Student: The target is a DUF3795 domain-containing protein, with this sequence: MNNICIAPCGVICDICLGYQREKNKCVGCLSTGNKPYHCTVCSIKSCAEKKGNEELLCYDCNKFPCRRIKNLDKRYTLKYGESPIQNLNKIKEIGLQHFIEIEKKKWRCNKCGQLFCVHRELCLNCGNKNEHFPKIIN

The starting binder is: DQVLEIIKSIFRELKKLIDEEEKDFRKEAEELAKIIREILEEYDYPELEQMKEDFEEFVELYGDEFINN

The predicted pose of the binder on its target:
């Protein structure tokens, strides 16, 4: 089984810049190890409503989608065209394994076969254009 | 060592502001980010290298919320 990692907030680690890069590499949101500092102090992951269970996906919270999740979703949607809330809702609808299969196909670079990075206009491996990256409108 | 802990404390508060996005958070977030950058530019210790990288990534991912118009 490929280790596609999804954060409790709905961000997909496998398409995250920190996860894909070689230097200062993030080990994944739910894994023990190196992470960017802002991920170590994340209010969503350490939310009191999880009662110490950091693995709990936010769609299982009766306050979902809360202020913190909505703020994250707005940032990702506007800047990257990706919605963590829609990811979580889709997981709830079709299950994690089927969701992973769909997302691997969606994010696969059609030139080199590696995954696009959600944070970049170009594939980190081959430079092919990331079709999912939003255009900036002036 | 002491410098790193100061940066961590400020960075924690900055991240909290971004996560919560309370009314008028942008000015405070910009000020905290400026303080972190000034400290990182003033001190060139090897132990700060990872924090410099972490902060630059944070600014890239979230900076539109509080740095640019």

Tutor: All structures and effects on binding here come from computation, not experiment.

Student: What does D64F do in the first step?

Tutor: It scores below the starting design, which remains our template. Binder Asp64, in helix 3, forms a salt bridge with target Lys79. Phenylalanine offers bulk without charge, which may suit that spot poorly, and no reliable pose emerges.

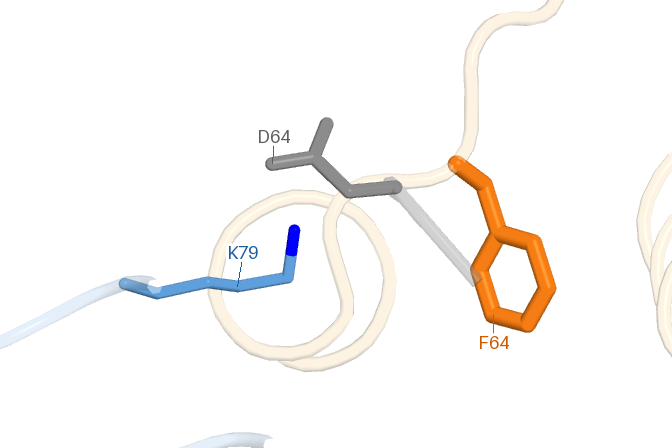
D64F beside target Lys79, with the old side chain gray, the new one orange and target residues blue. Throughout, dashed lines are the polar contacts of just the one model drawn; the text counts only contacts that most of the models share.

Student: And Y62Q?

Tutor: It ranks far lower. Binder Tyr62, also in helix 3, lies against target Arg75. Glutamine lacks the flat ring that probably supports this contact, and the binder's placement becomes uncertain.

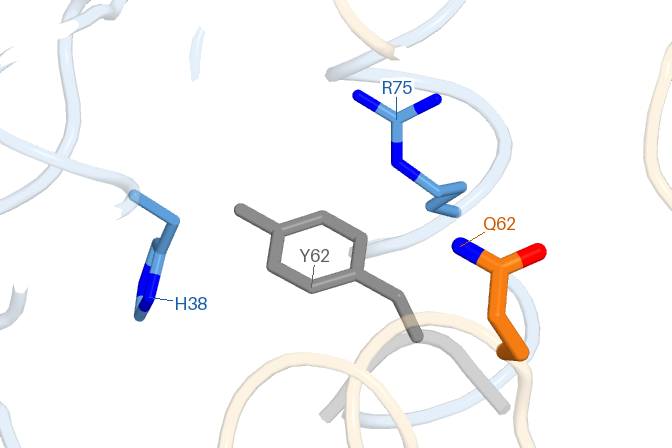
Y62Q overlaid on the template's pose, near target His38 and Arg75.

Student: What about E20R with L61P?

Tutor: Predicted affinity is much lower, with no dependable pose. Binder Glu20, ending helix 1, pairs with target Arg68, while Leu61 touches target His119 and hydrogen-bonds through its backbone to Lys79. Charge repulsion or a proline distorting helix 3 could each be responsible.

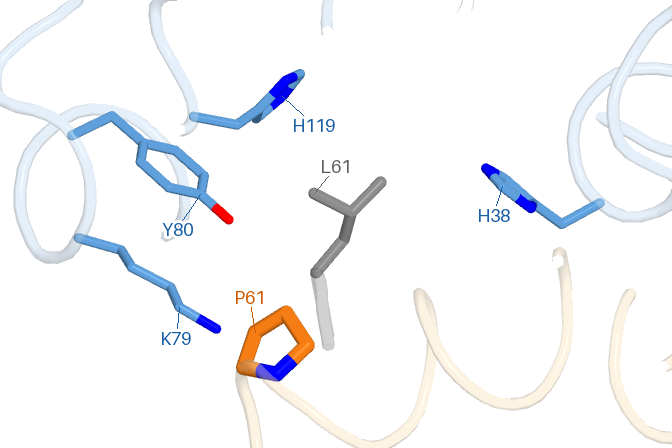
L61P overlaid on the template's pose, near target Lys79, Tyr80 and His119.

Student: How does D54Y fare?

Tutor: It scores far below the template. From helix 3, binder Asp54 hydrogen-bonds to target Asn24 and the Tyr37 backbone, close against Pro36. Tyrosine is probably too large for this polar niche, though the modelled arrangement is too uncertain to tell.

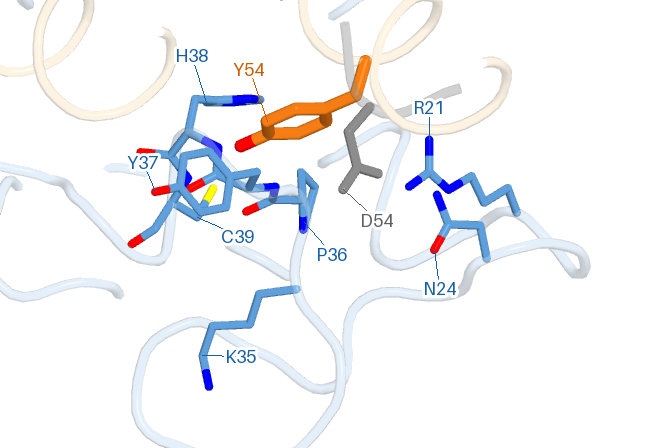
D54Y overlaid on the template's pose, near target Asn24, Pro36 and Tyr37.

Student: Suppose we combine K15L and E60T.

Tutor: That is predicted to impair binding, and leaves the pose in doubt. Binder Lys15 in helix 1 rests on target His38 and Val41, and Glu60 in helix 3 forms a salt bridge with target Arg120. Both replacements are shorter and uncharged, so either might lose useful contacts.

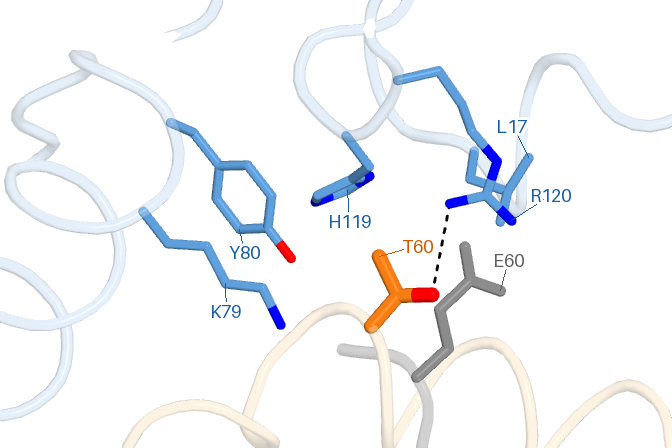
E60T near target Lys79, His119 and Arg120.

Student: What happens with Y62W?

Tutor: It ranks about level, so the template keeps tyrosine. Tryptophan retains target Arg75 and also reaches Leu72 and Tyr76, while binder Glu53 loses a salt bridge to target Lys23. Another aromatic ring seems acceptable, but broader contact brings no clear gain.

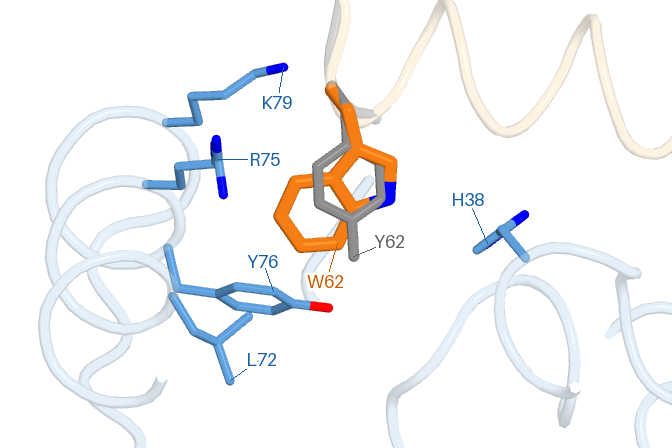
Y62W near target Leu72, Arg75 and Tyr76.

Student: And D19A?

Tutor: It ranks much lower, without a trustworthy pose. Binder Asp19, late in helix 1, hydrogen-bonds to both the side chain and backbone of target Ser43. Alanine's methyl group can do neither, which suggests these bonds anchor the helix.

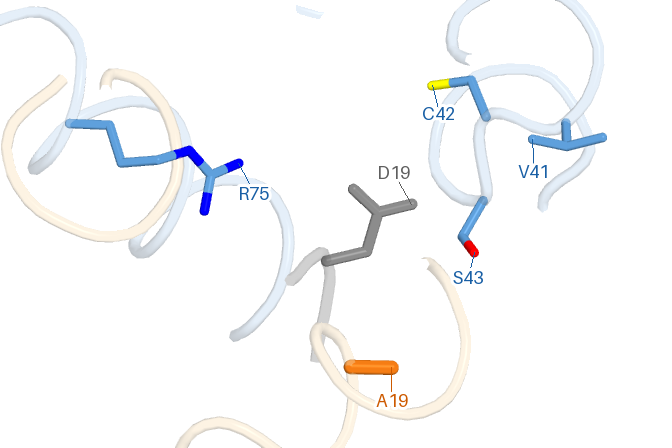
D19A overlaid on the template's pose, near target Cys42 and Ser43.

Student: What comes of M51L with E53D?

Tutor: Predicted affinity is essentially unchanged, and neither is kept. In binder helix 3, leucine covers target Tyr37 as methionine does. The shorter acid at 53 trades the Lys23 salt bridge for a hydrogen bond to target Asn24. Both preserve their chemical character, which may explain the tolerance.

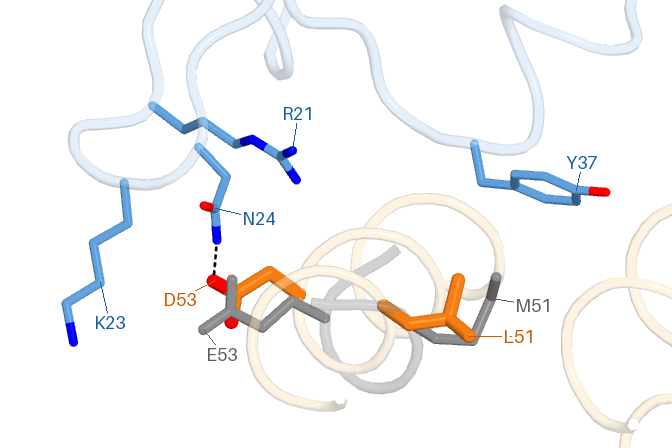
M51L and E53D near target Lys23, Asn24 and Tyr37.

Student: How about D19E with E57Q?

Tutor: The pair scores below the template, and its docking is uncertain. A longer acid at 19 may misalign the bonds to target Ser43. Binder Glu57, in helix 3, touches target Pro36 and His38 and forms a salt bridge with Arg21, which glutamine cannot. Their effects are inseparable here.

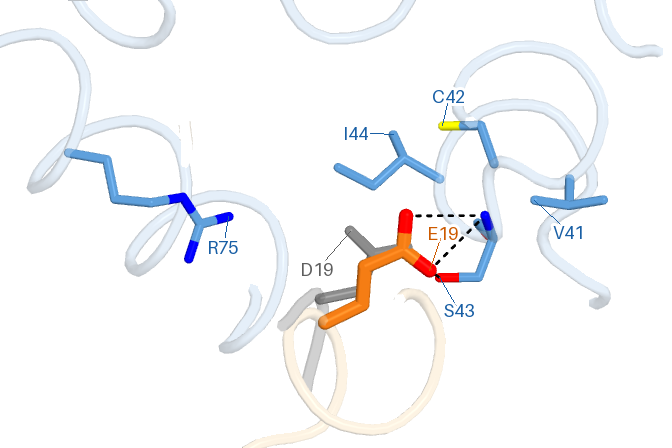
D19E near target Val41, Cys42 and Ser43.

Student: What does L61I do?

Tutor: It is predicted to improve binding and enters the template. Binder Ile61 keeps the contacts with target His119 and Lys79 and adds a backbone hydrogen bond to Tyr80. Elsewhere, some contacts lapse, but binder Asp54 gains target Arg21 and Glu57 reaches Leu17 and Gly18. Branching nearer the backbone may reseat helix 3.

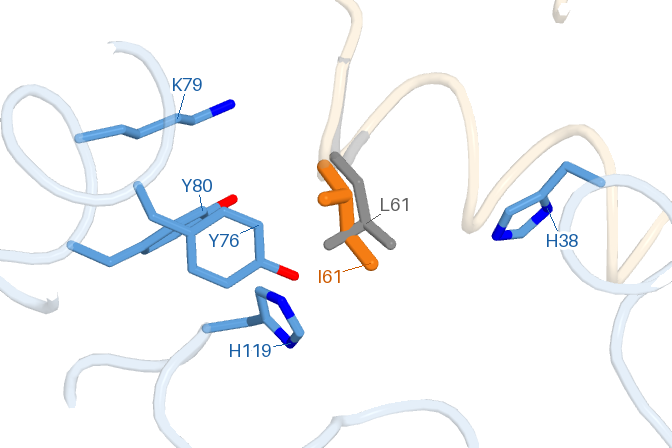
L61I near target Lys79, Tyr80 and His119.

Student: And K15L with E22R?

Tutor: They rank lower. Binder Leu15 retains target His38 but loses Val41. In the binder's loop, Glu22 only grazes target Arg67, and arginine finds no lasting partner. Both pairs containing K15L fall behind, hinting that lysine's reach matters, though it is never changed alone.

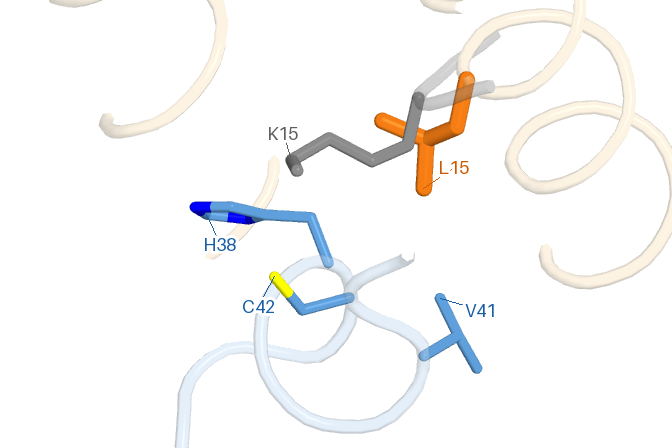
K15L near target His38 and Val41.

Student: What about M51Y with E53S?

Tutor: Predicted affinity is far lower, and the binder cannot be placed reliably. In this template, binder Glu53 forms a salt bridge with target Arg21 and a hydrogen bond with Asn24. Serine may be too short for these, or tyrosine at 51 may crowd target Tyr37.

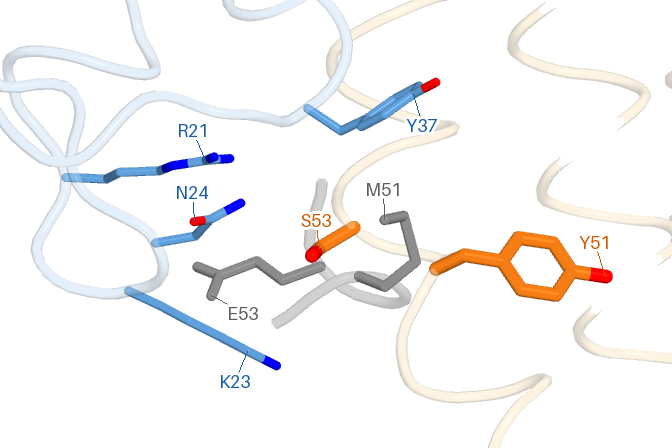
M51Y and E53S near target Arg21, Asn24 and Tyr37.

Student: Suppose we make L40F and Q50K.

Tutor: That scores above the template, and both carry forward. Binder Lys50, in helix 3, keeps glutamine's contacts with target Asn24 and Asn34, adding hydrogen bonds to Asn24 and the Lys35 backbone. A long donor plausibly suits these loops. Position 40, in helix 2, has no consistent target contact either way, but could contribute indirectly.

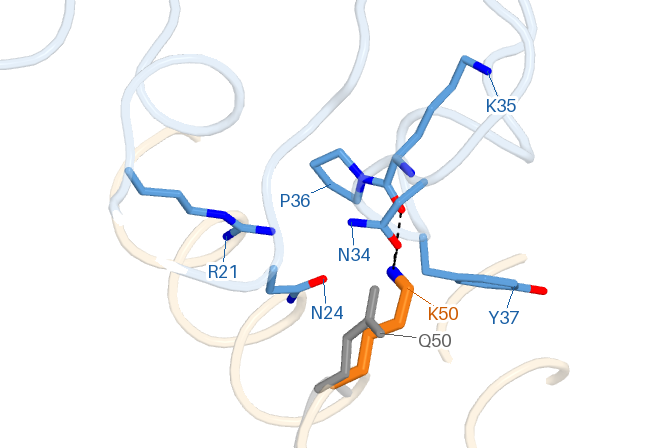
Q50K near target Asn24, Asn34 and Lys35.

Student: How do M51Y and Y62D fare together?

Tutor: They rank lower. Binder Tyr51 still meets target Tyr37, and Asp62 gains a salt bridge with target Arg75, but binder Asp54 loses its bridge to Arg21. The new charge pair may be a poor replacement for a ring, although M51Y could also be responsible.

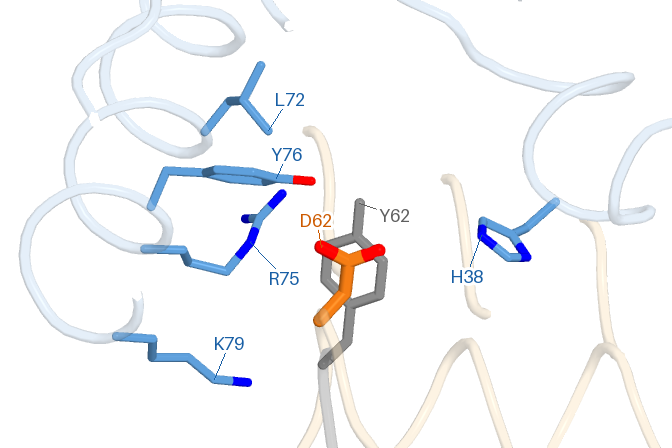
Y62D near target Leu72, Arg75 and Tyr76.

Student: And E53K with E57Q?

Tutor: They are predicted to impair binding severely, with no clear pose. Binder Glu53 now hydrogen-bonds to target Asn24, and Glu57 engages Arg21 and the Gly18 backbone. Removing two acids and adding lysine probably sits badly beside target Arg21 and Lys23.

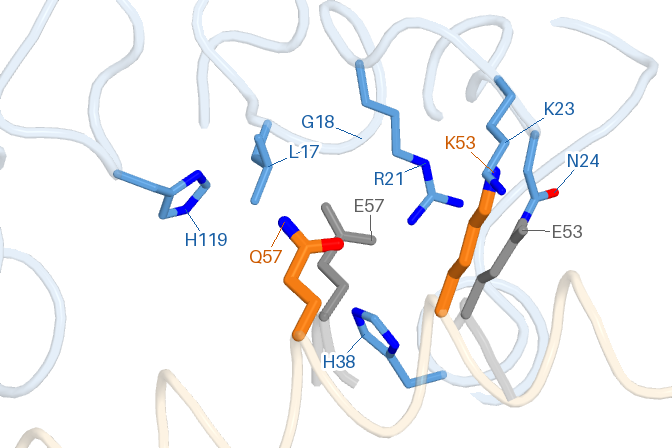
E53K and E57Q overlaid on the template's pose, near target Arg21, Lys23 and Asn24.

Student: What about E53Y with F58L?

Tutor: This scores far below the template, and the geometry is unresolved. Tyrosine puts a ring where binder Glu53 bonds to target Asn24, while leucine removes the helix 3 ring resting on target His38. Either could disturb the fit.

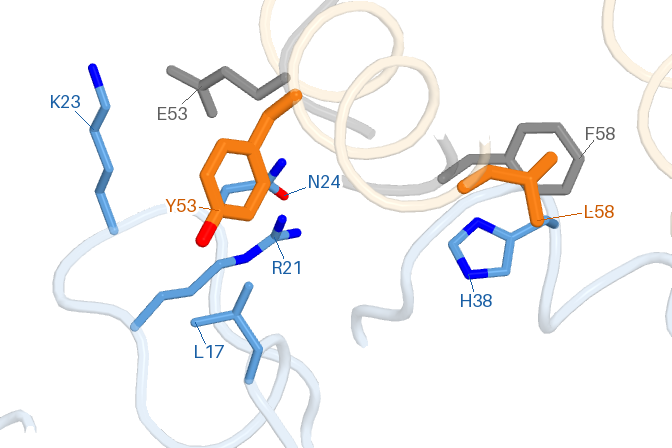
E53Y and F58L overlaid on the template's pose, near target Asn24 and His38.

Student: What happens with K16H and E57L?

Tutor: Predicted affinity is higher, and both join the template. In helix 1, binder His16 hydrogen-bonds to the target Val41 backbone, where lysine has no stable contact. Leu57 gives up the Arg21 salt bridge but nestles against target Leu17, Gly18, Pro36 and His38. Nonpolar packing may repay the lost charge in a way glutamine cannot, though the credit belongs to the pair.

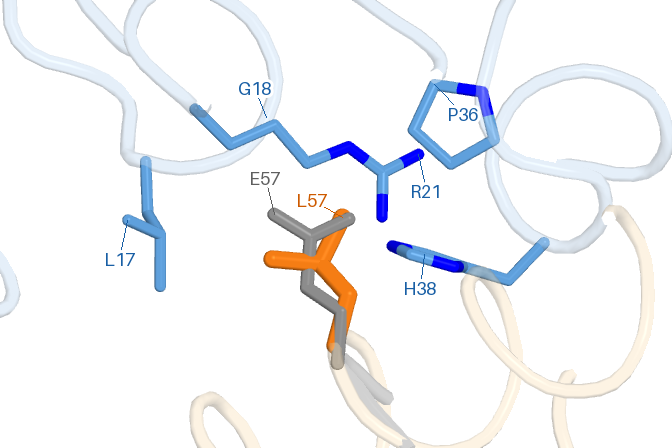
E57L near target Leu17, Gly18, Pro36 and His38.

Student: And I18V with D64T?

Tutor: They score about the same, so the template stands. In helix 1, the smaller Val18 only brushes target Arg75, which Ile18 contacts closely, and binder Thr64 lets go of target Lys79. That salt bridge therefore seems dispensable here, so phenylalanine's earlier setback may reflect its bulk.

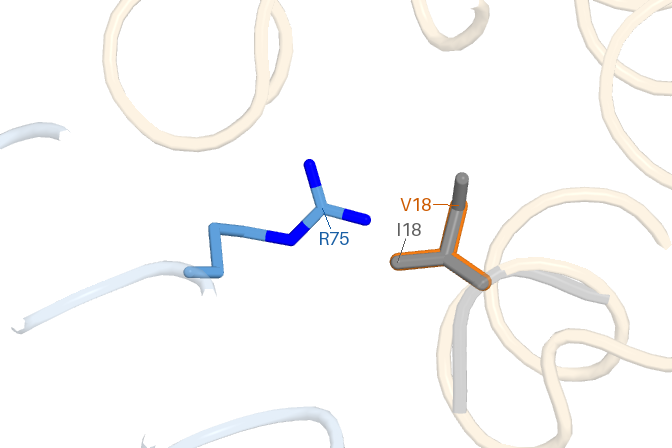
I18V beside target Arg75.

Student: Which design is best overall?

Tutor: The template carrying K16H, L40F, Q50K, E57L and L61I ranks far higher than the start, with a confidently predicted interface: DQVLEIIKSIFRELKHLIDEEEKDFRKEAEELAKIIREIFEEYDYPELEKMKEDFELFVEIYGDEFINN

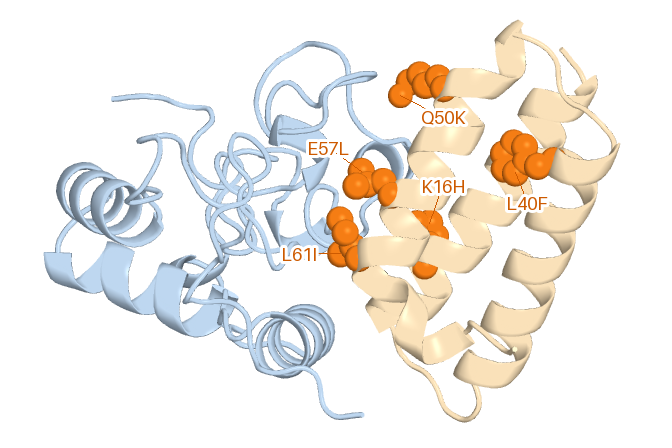
The final complex, with the target pale blue, the binder pale orange and side chains differing from the start as orange spheres.

Student: So what does this target want from a binder?

Tutor: The predictions favor helices 1 and 3 closing around target Tyr37 and His38, which binder Lys8, Phe11, Arg12, Lys15, Met51 and Phe58 cover. Single substitutions give the firmest guidance: aspartate at 19 for target Ser43, a compact acid at 54 for the backbone of Tyr37, isoleucine at 61 near Tyr80, and an aromatic ring at 62 against Arg75.

Paired substitutions more tentatively favor histidine at 16, lysine at 50, leucine at 57 and an acid at 53, along with keeping Glu20 and Glu60 opposite target arginines. They caution against leucine at 15, tyrosine at 51, glutamine at 57 and proline at 61. Avoid bulky rings at 54 and 64, alanine at 19 and glutamine at 62.